# Mutating an antibody Fv against a DUF4177 protein

The target was a DUF4177 domain-containing protein from a Dehalococcoidia bacterium. Its site combined a strand surface, bearing valines and arginines, with neighboring loops rich in acidic residues.

Target sequence: MSERIRWEYARVVVSGMEQPIVANFSHQPEDDREYGTNDLAEALRDLGDAGWEMVSDTRVENWVGTQLVFREMLYFKRPRQDDG

Starting antibody Fv: VH: DVQLQESGPSLVKPSQTLSLTCSVTGDLVDFSKWSWIRKFPGNRLEYMGYVDFDGNAGYNPSLKSRISITRDTSKNQYYLDLNSVTTEDTATYYCANGFGVYWGQGTLVTVSA VL: DIVLTQSPATLSVTPGNSVSLSCRASQSISKFLHWYQQKSHESPRLLIKYASTRASGIPSRFRGRGRGTRFRLSINSVETEDFGMYFCQQHLKKNKTFGGGTKLEIK

Residues are numbered sequentially along each chain, without an antibody numbering scheme. Every structure and binding effect described here was computed rather than measured.

## Trial 1: heavy-chain Asp27Ser, Ser32Val and Phe53Arg

In this variant, the predicted interaction was greatly weakened relative to the starting design, which served as the first reference. Heavy-chain Asp27 and Ser32, in CDR-H1, had hydrogen-bonded to target Gln19, while Phe53, in CDR-H2, had rested against target Val13, Val22 and Arg71. The variant could not be placed reliably. An arginine plausibly suited that nonpolar, positively charged patch poorly, but its effect was not isolated.

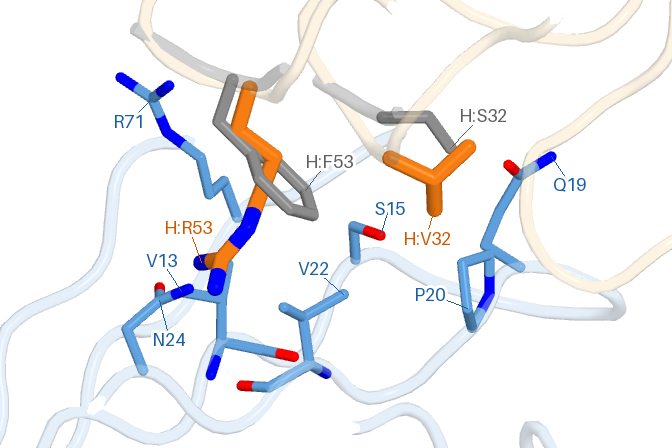
Heavy-chain Phe53Arg and Ser32Val overlaid on the reference pose near target Val13, Gln19, Val22 and Arg71, with old side chains gray, new ones orange and target residues blue. Only one of the repeated predictions is pictured each time, with dashes for its possible hydrogen bonds; the description keeps to bonds found in a majority of the models.

## Trial 2: heavy-chain Phe53Trp, Asp54Gln and Gly98Asn

The effect on predicted binding was roughly neutral, and the reference stayed. In a shifted pose, heavy-chain Trp53 only grazed target Arg71, and Gln54 lacked the aspartate's salt bridge to target Arg11. In CDR-H3, Asn98 gained a hydrogen bond to target Glu34. Gains at acidic residues may have offset losses on the strands.

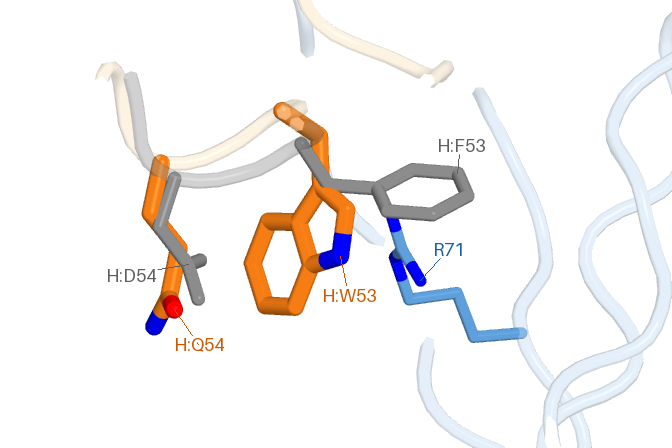
Heavy-chain Phe53Trp and Asp54Gln near target Arg71, with the reference overlaid on the new pose.

## Trial 3: heavy-chain Gly98Met

Bearing Gly98Met, the binder was predicted to bind with about the same strength, and the mutation was not kept. Methionine packed against target Pro20, which glycine had scarcely reached. However, neighboring heavy-chain Asn97 lost its hydrogen bond to the target Glu18 backbone, and other polar contacts disappeared, perhaps cancelling the added packing.

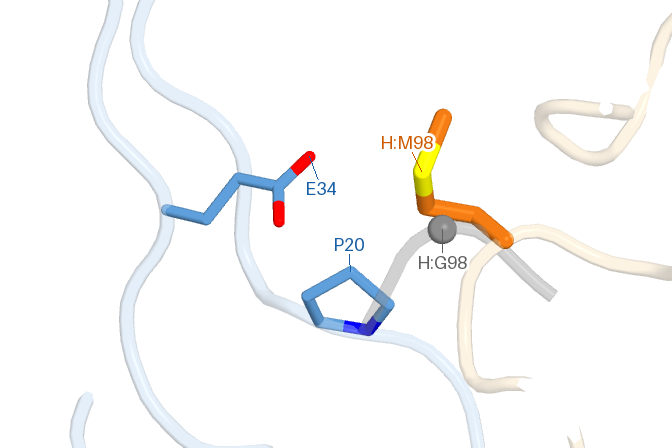
Heavy-chain Gly98Met with target Pro20 and Glu34.

## Trial 4: heavy-chain Asp27Glu, Phe31Asp and Tyr102Ser

Were these mutations adopted, the target would be expected to be held far more weakly. Heavy-chain Phe31 had lain against target Val60, Glu61, Val69, Phe70 and Arg71, while Asp27 had bonded to target Gln19 and Tyr102 had contacted target Glu18. No dependable pose emerged. Replacing the well-packed Phe31 ring with a carboxylate, which is costly to strip of water, seemed the likeliest cause, although the other mutations could have contributed.

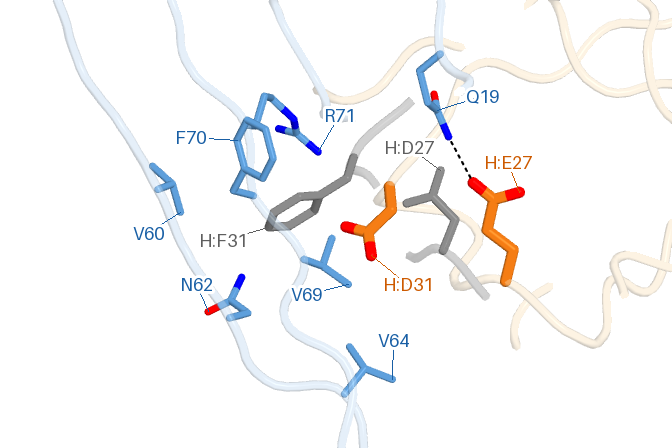
Heavy-chain Phe31Asp and Asp27Glu with target Gln19, Val60, Val69, Phe70 and Arg71.

## Trial 5: heavy-chain Leu28Ser

The computed verdict on Leu28Ser was reduced binding. This CDR-H1 leucine had covered target Asn62, Val64 and Val69 on the strands, and with serine the pose became uncertain. Since the mutation came alone, the loss belonged to this position; presumably a short polar side chain could not shield the valines as leucine had.

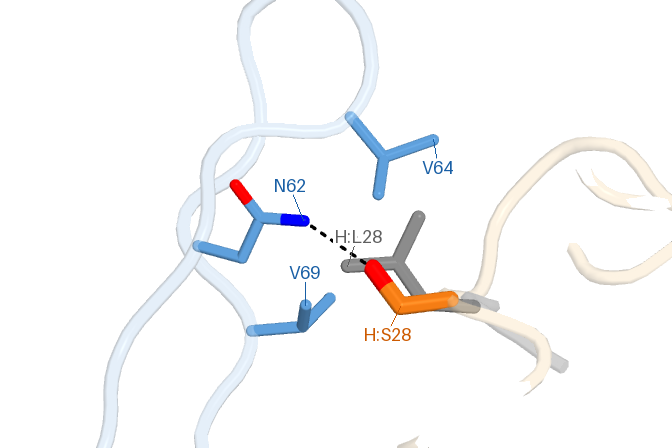
Heavy-chain Leu28Ser with target Asn62, Val64 and Val69.

## Trial 6: heavy-chain Asp27Asn and Asp30Val

In this variant, the modelled interaction was essentially preserved, and the reference stood. The pose moved: heavy-chain Asn27 bonded to the target Met17 backbone instead of Gln19, and Val30 met target Val64, replacing a backbone hydrogen bond to target Arg71. Heavy-chain Phe31 gained contacts with target Met17 and Gln19 as Leu28 left its strand patch, apparently an even exchange.

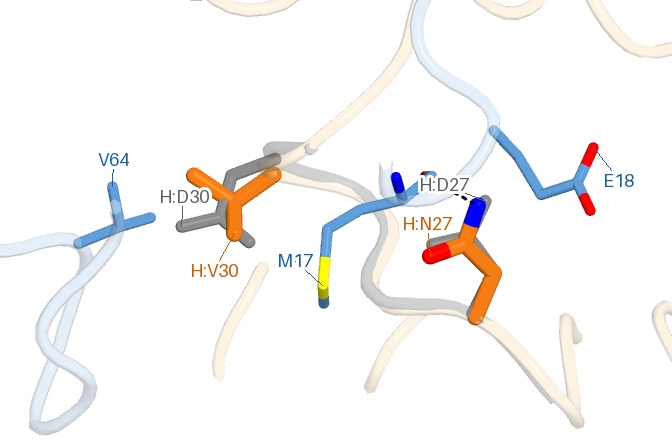
Heavy-chain Asp27Asn and Asp30Val near target Met17, Glu18 and Val64, with the reference overlaid on the new pose.

## Trial 7: heavy-chain Val101Tyr and light-chain His91Arg

The effect of this pair on predicted binding was favorable, and the variant became the reference. In CDR-L3, Arg91 formed a salt bridge with target Glu34, which histidine had only brushed. Arginine's length and dependable positive charge probably suited that carboxylate. In CDR-H3, Tyr101 lay against target Pro20, whereas valine had met target Glu18. Elsewhere, heavy-chain Asp54 gained a salt bridge to target Arg71, and heavy-chain Lys33 one to target Asp32. Neither mutation was tested alone.

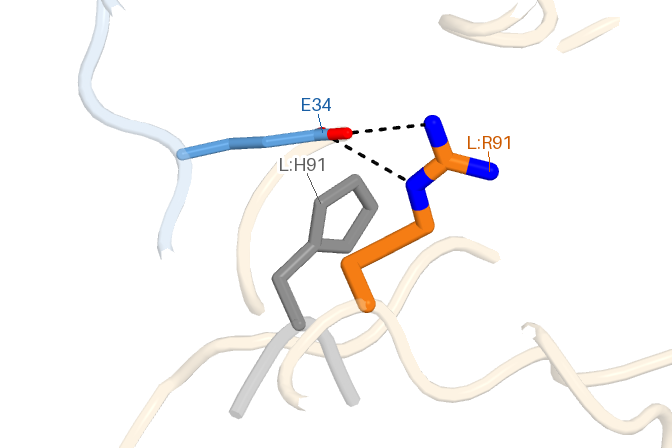
Light-chain His91Arg with target Glu34.

## Trial 8: heavy-chain Asp54Ile and light-chain Leu92Phe

Bearing these mutations, the binder was predicted to bind far less strongly. Heavy-chain Asp54 had paired with target Arg11 and Arg71, and light-chain Leu92 had shared a backbone-to-backbone hydrogen bond with target Asp32. No reliable pose was found. Isoleucine could not form salt bridges, but Asp54Gln had been tolerated in trial 2, so lost charge might not be the whole explanation. A nonpolar group beside the arginines, or the bulkier light-chain Phe92, may have mattered.

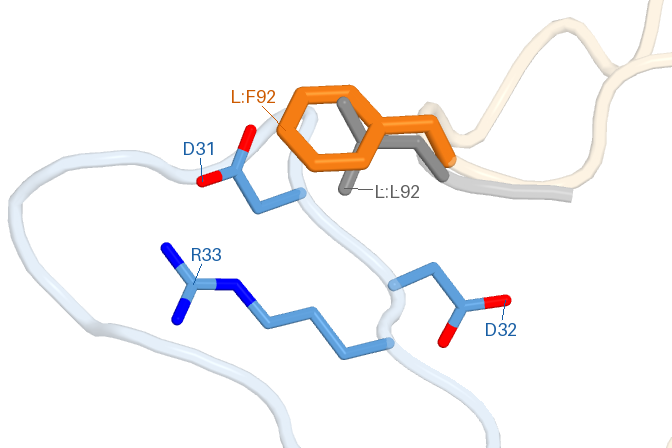
Light-chain Leu92Phe overlaid on the reference pose near target Asp31, Asp32 and Arg33.

## Trial 9: heavy-chain Ser32Tyr and Asp54Trp, light-chain Leu92His

With this set adopted, the predicted hold on the target would be much weaker. The original residues had engaged target Gln19, the strand arginines and Asp32, respectively, and the variant's placement was too uncertain to read new contacts. Large rings replacing the small polar heavy-chain residues may have crowded the interface.

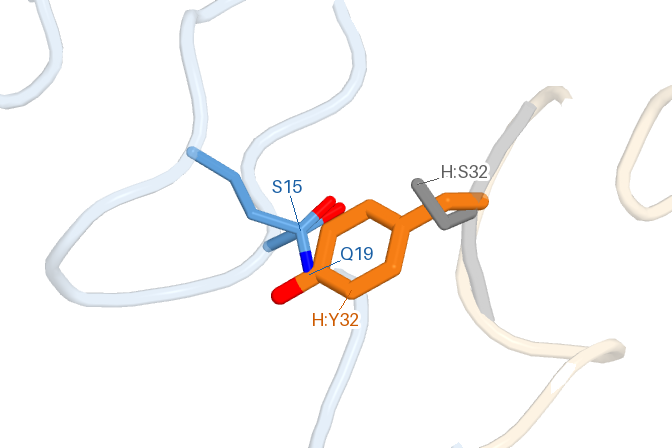
Heavy-chain Ser32Tyr overlaid on the reference pose near target Ser15 and Gln19.

## Trial 10: heavy-chain Ser32Gly

The computed verdict on Ser32Gly was improved binding, and it entered the reference. Glycine gave up serine's hydrogen bond to target Gln19 and hardly contacted it. Meanwhile, heavy-chain Lys33 gained packing against target Glu34, and heavy-chain Phe99 gained a backbone hydrogen bond to the same residue. Extra room or backbone freedom may have let the loops settle, a reading consistent with the poor predictions for the variants carrying valine or tyrosine here.

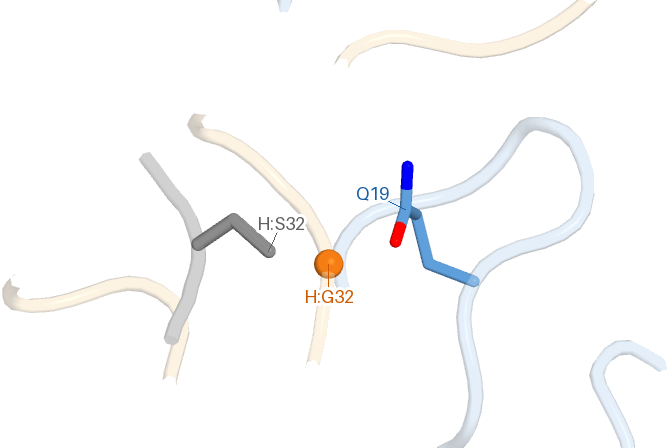
Heavy-chain Ser32Gly with target Gln19.

## Trial 11: heavy-chain Phe99Leu

In the Phe99Leu variant, the predicted interaction was about preserved, leaving the reference unchanged. This CDR-H3 phenylalanine had contacted target Pro20, Glu34, Tyr35 and Gly36. In an altered pose, leucine sat against target Glu18, Gln19, Pro20 and Thr37. Heavy-chain Leu28 and Phe31 gained strand contacts, while heavy-chain Lys33 lost its salt bridge to target Asp32. Either hydrophobic side chain seemed adequate to cover the proline.

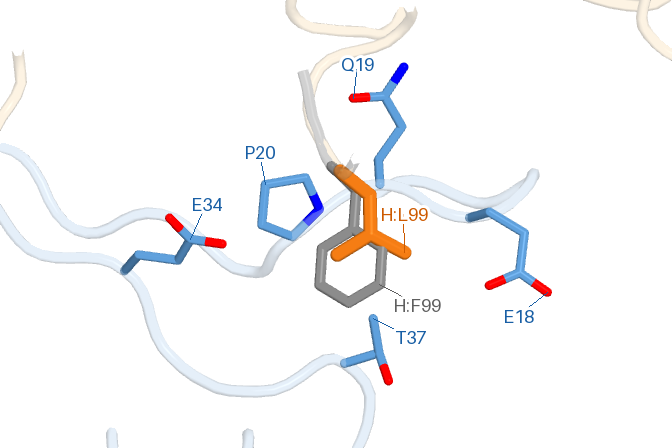
Heavy-chain Phe99Leu near target Glu18, Gln19, Pro20, Glu34 and Thr37, with the reference overlaid on the new pose.

## Trial 12: heavy-chain Lys33Leu and Phe99Leu, light-chain Thr53Glu

The combined effect on modelled binding was favorable, and all three mutations were carried forward. The pose shifted, and heavy-chain Leu33 made a backbone hydrogen bond to target Gln19 in place of lysine's salt bridges to target Asp32 and Glu34. Heavy-chain Leu99 packed as in trial 11. Light-chain Glu53, in CDR-L2, skimmed target Thr37 and Asn38, whereas threonine had made no stable contact.

Because Phe99Leu alone had been neutral, the gain appeared to need at least one of its companions. The contacts did not clearly explain it, although light-chain Arg91, Lys94 and Lys96 paired with the same target acids and may have made heavy-chain Lys33 dispensable.

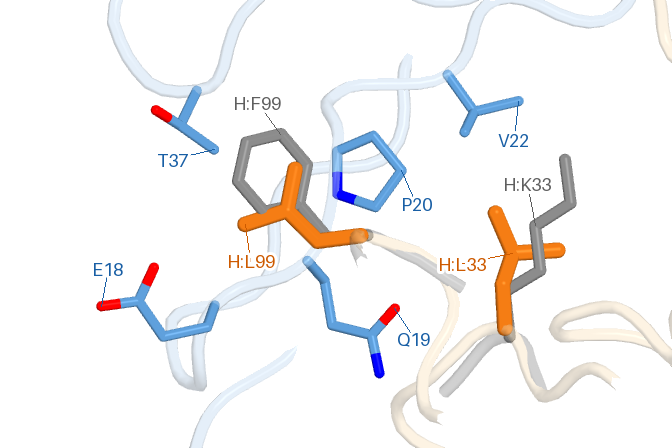
Heavy-chain Phe99Leu and Lys33Leu near target Glu18, Gln19, Pro20, Val22 and Thr37, with the earlier binder overlaid on the new pose.

## Trial 13: heavy-chain Asp30Ser and Tyr101Ile

Carrying this pair, the binder was predicted to bind less strongly. Direct contacts offered little explanation: heavy-chain Ser30 kept the backbone hydrogen bond to target Arg71, and Ile101 met target Glu18, as tyrosine did in the reference. Elsewhere, light-chain Lys49 lost its salt bridge to target Glu18 and the heavy chain lost packing against target Met17 and Thr37. These losses may have outweighed a new hydrogen bond from heavy-chain Tyr102 to target Glu18.

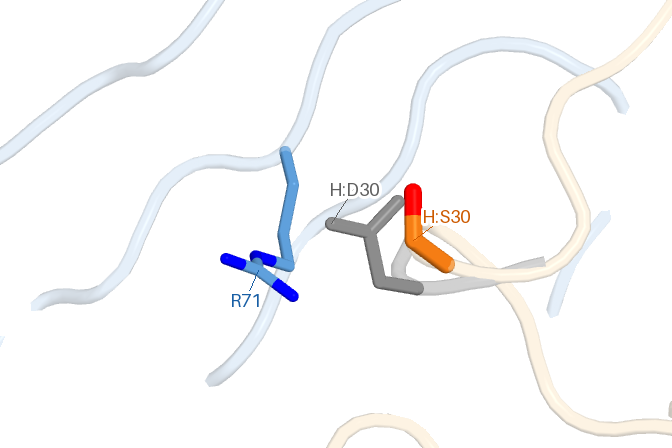
Heavy-chain Asp30Ser with target Arg71.

## Trial 14: heavy-chain Gly26Ile and Leu99Lys, light-chain Lys96Asn

Had these mutations been adopted, the expected grip on the target would have been far weaker. Heavy-chain Gly26 had lightly touched target Met17, Val64 and Val69, Leu99 had packed around target Pro20, and light-chain Lys96 had formed a salt bridge with target Glu34. Without a trustworthy pose, added bulk, a charge in place of hydrophobic packing and a missing salt bridge all remained possible causes.

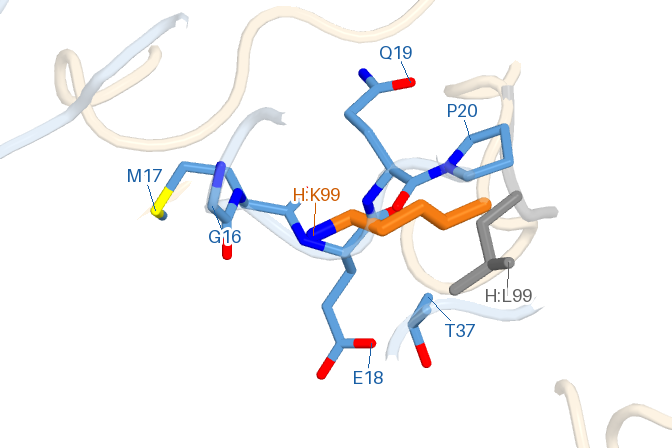
Heavy-chain Leu99Lys overlaid on the reference pose near target Glu18, Gln19, Pro20 and Thr37.

## Trial 15: heavy-chain Leu33Arg and Tyr101Val, light-chain Arg91Gly

The computed verdict on this set was greatly reduced binding. Heavy-chain Arg33 kept the backbone bond to target Gln19, packed against target Val22 and formed a salt bridge with target Glu34, while heavy-chain Val101 still met target Glu18. Light-chain Gly91, however, lost both the packing and the salt bridge that arginine had made with target Glu34. This suggested that a heavy-chain charge could not stand in for light-chain Arg91, though the mutations were not separated.

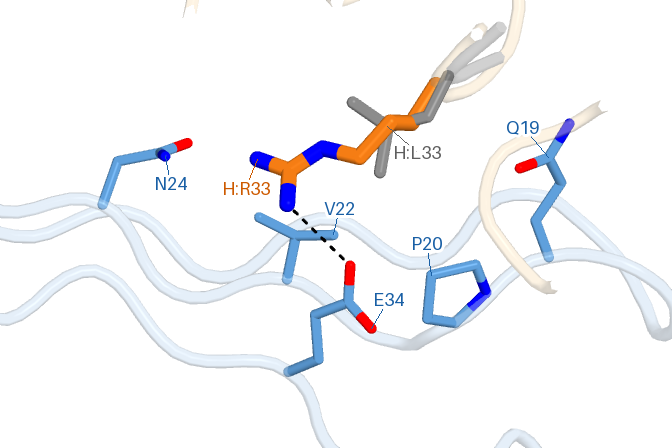
Heavy-chain Leu33Arg with target Gln19, Val22 and Glu34.

## The resulting design

The best design came from trial 12 and was predicted to bind far better than the start, with a confidently modelled interface. It carried heavy-chain Ser32Gly, Lys33Leu, Phe99Leu and Val101Tyr, and light-chain Thr53Glu and His91Arg.

Final sequence: VH: DVQLQESGPSLVKPSQTLSLTCSVTGDLVDFGLWSWIRKFPGNRLEYMGYVDFDGNAGYNPSLKSRISITRDTSKNQYYLDLNSVTTEDTATYYCANGLGYYWGQGTLVTVSA VL: DIVLTQSPATLSVTPGNSVSLSCRASQSISKFLHWYQQKSHESPRLLIKYASERASGIPSRFRGRGRGTRFRLSINSVETEDFGMYFCQQRLKKNKTFGGGTKLEIK

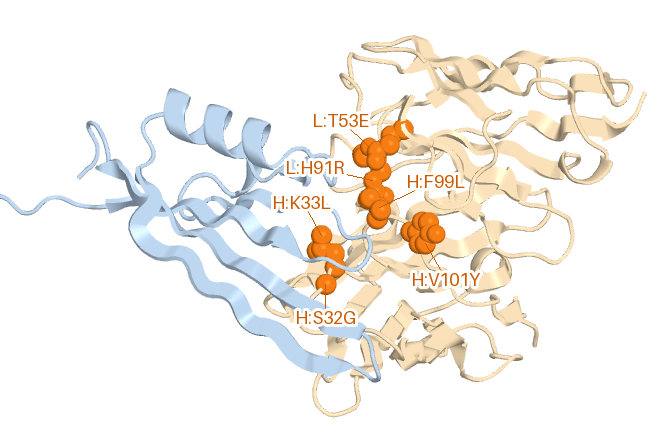
The whole final complex, with the target pale blue, the binder pale orange and side chains that differ from the start as orange spheres.

## What this target wants from a binder

On the target's strands, the predictions favored large hydrophobic heavy-chain residues: Leu28 over target Val64 and Val69, Phe31 against target Val60 and Phe70, and Phe53 over target Val13 and Val22. Of these, only Leu28 was tested alone. Near target Glu18 to Pro20, they favored glycine at heavy-chain 32, leucine or phenylalanine at 99 and, on evidence from combined mutations, leucine at 33 and tyrosine at 101.

For the target's acids, they favored positive light-chain residues: Arg91 and Lys96 at target Glu34, supported by the unmutated Lys94 at target Asp32, Lys49 at target Glu18, and Lys31 at target Asp39 and Glu42.

The predictions argued against serine at heavy-chain 28. Less certainly, because those mutations came in groups, they disfavored charges at heavy-chain 31, 53 and 99, bulk at 32, large nonpolar residues at 54, and removal of the light-chain charges facing target Glu34.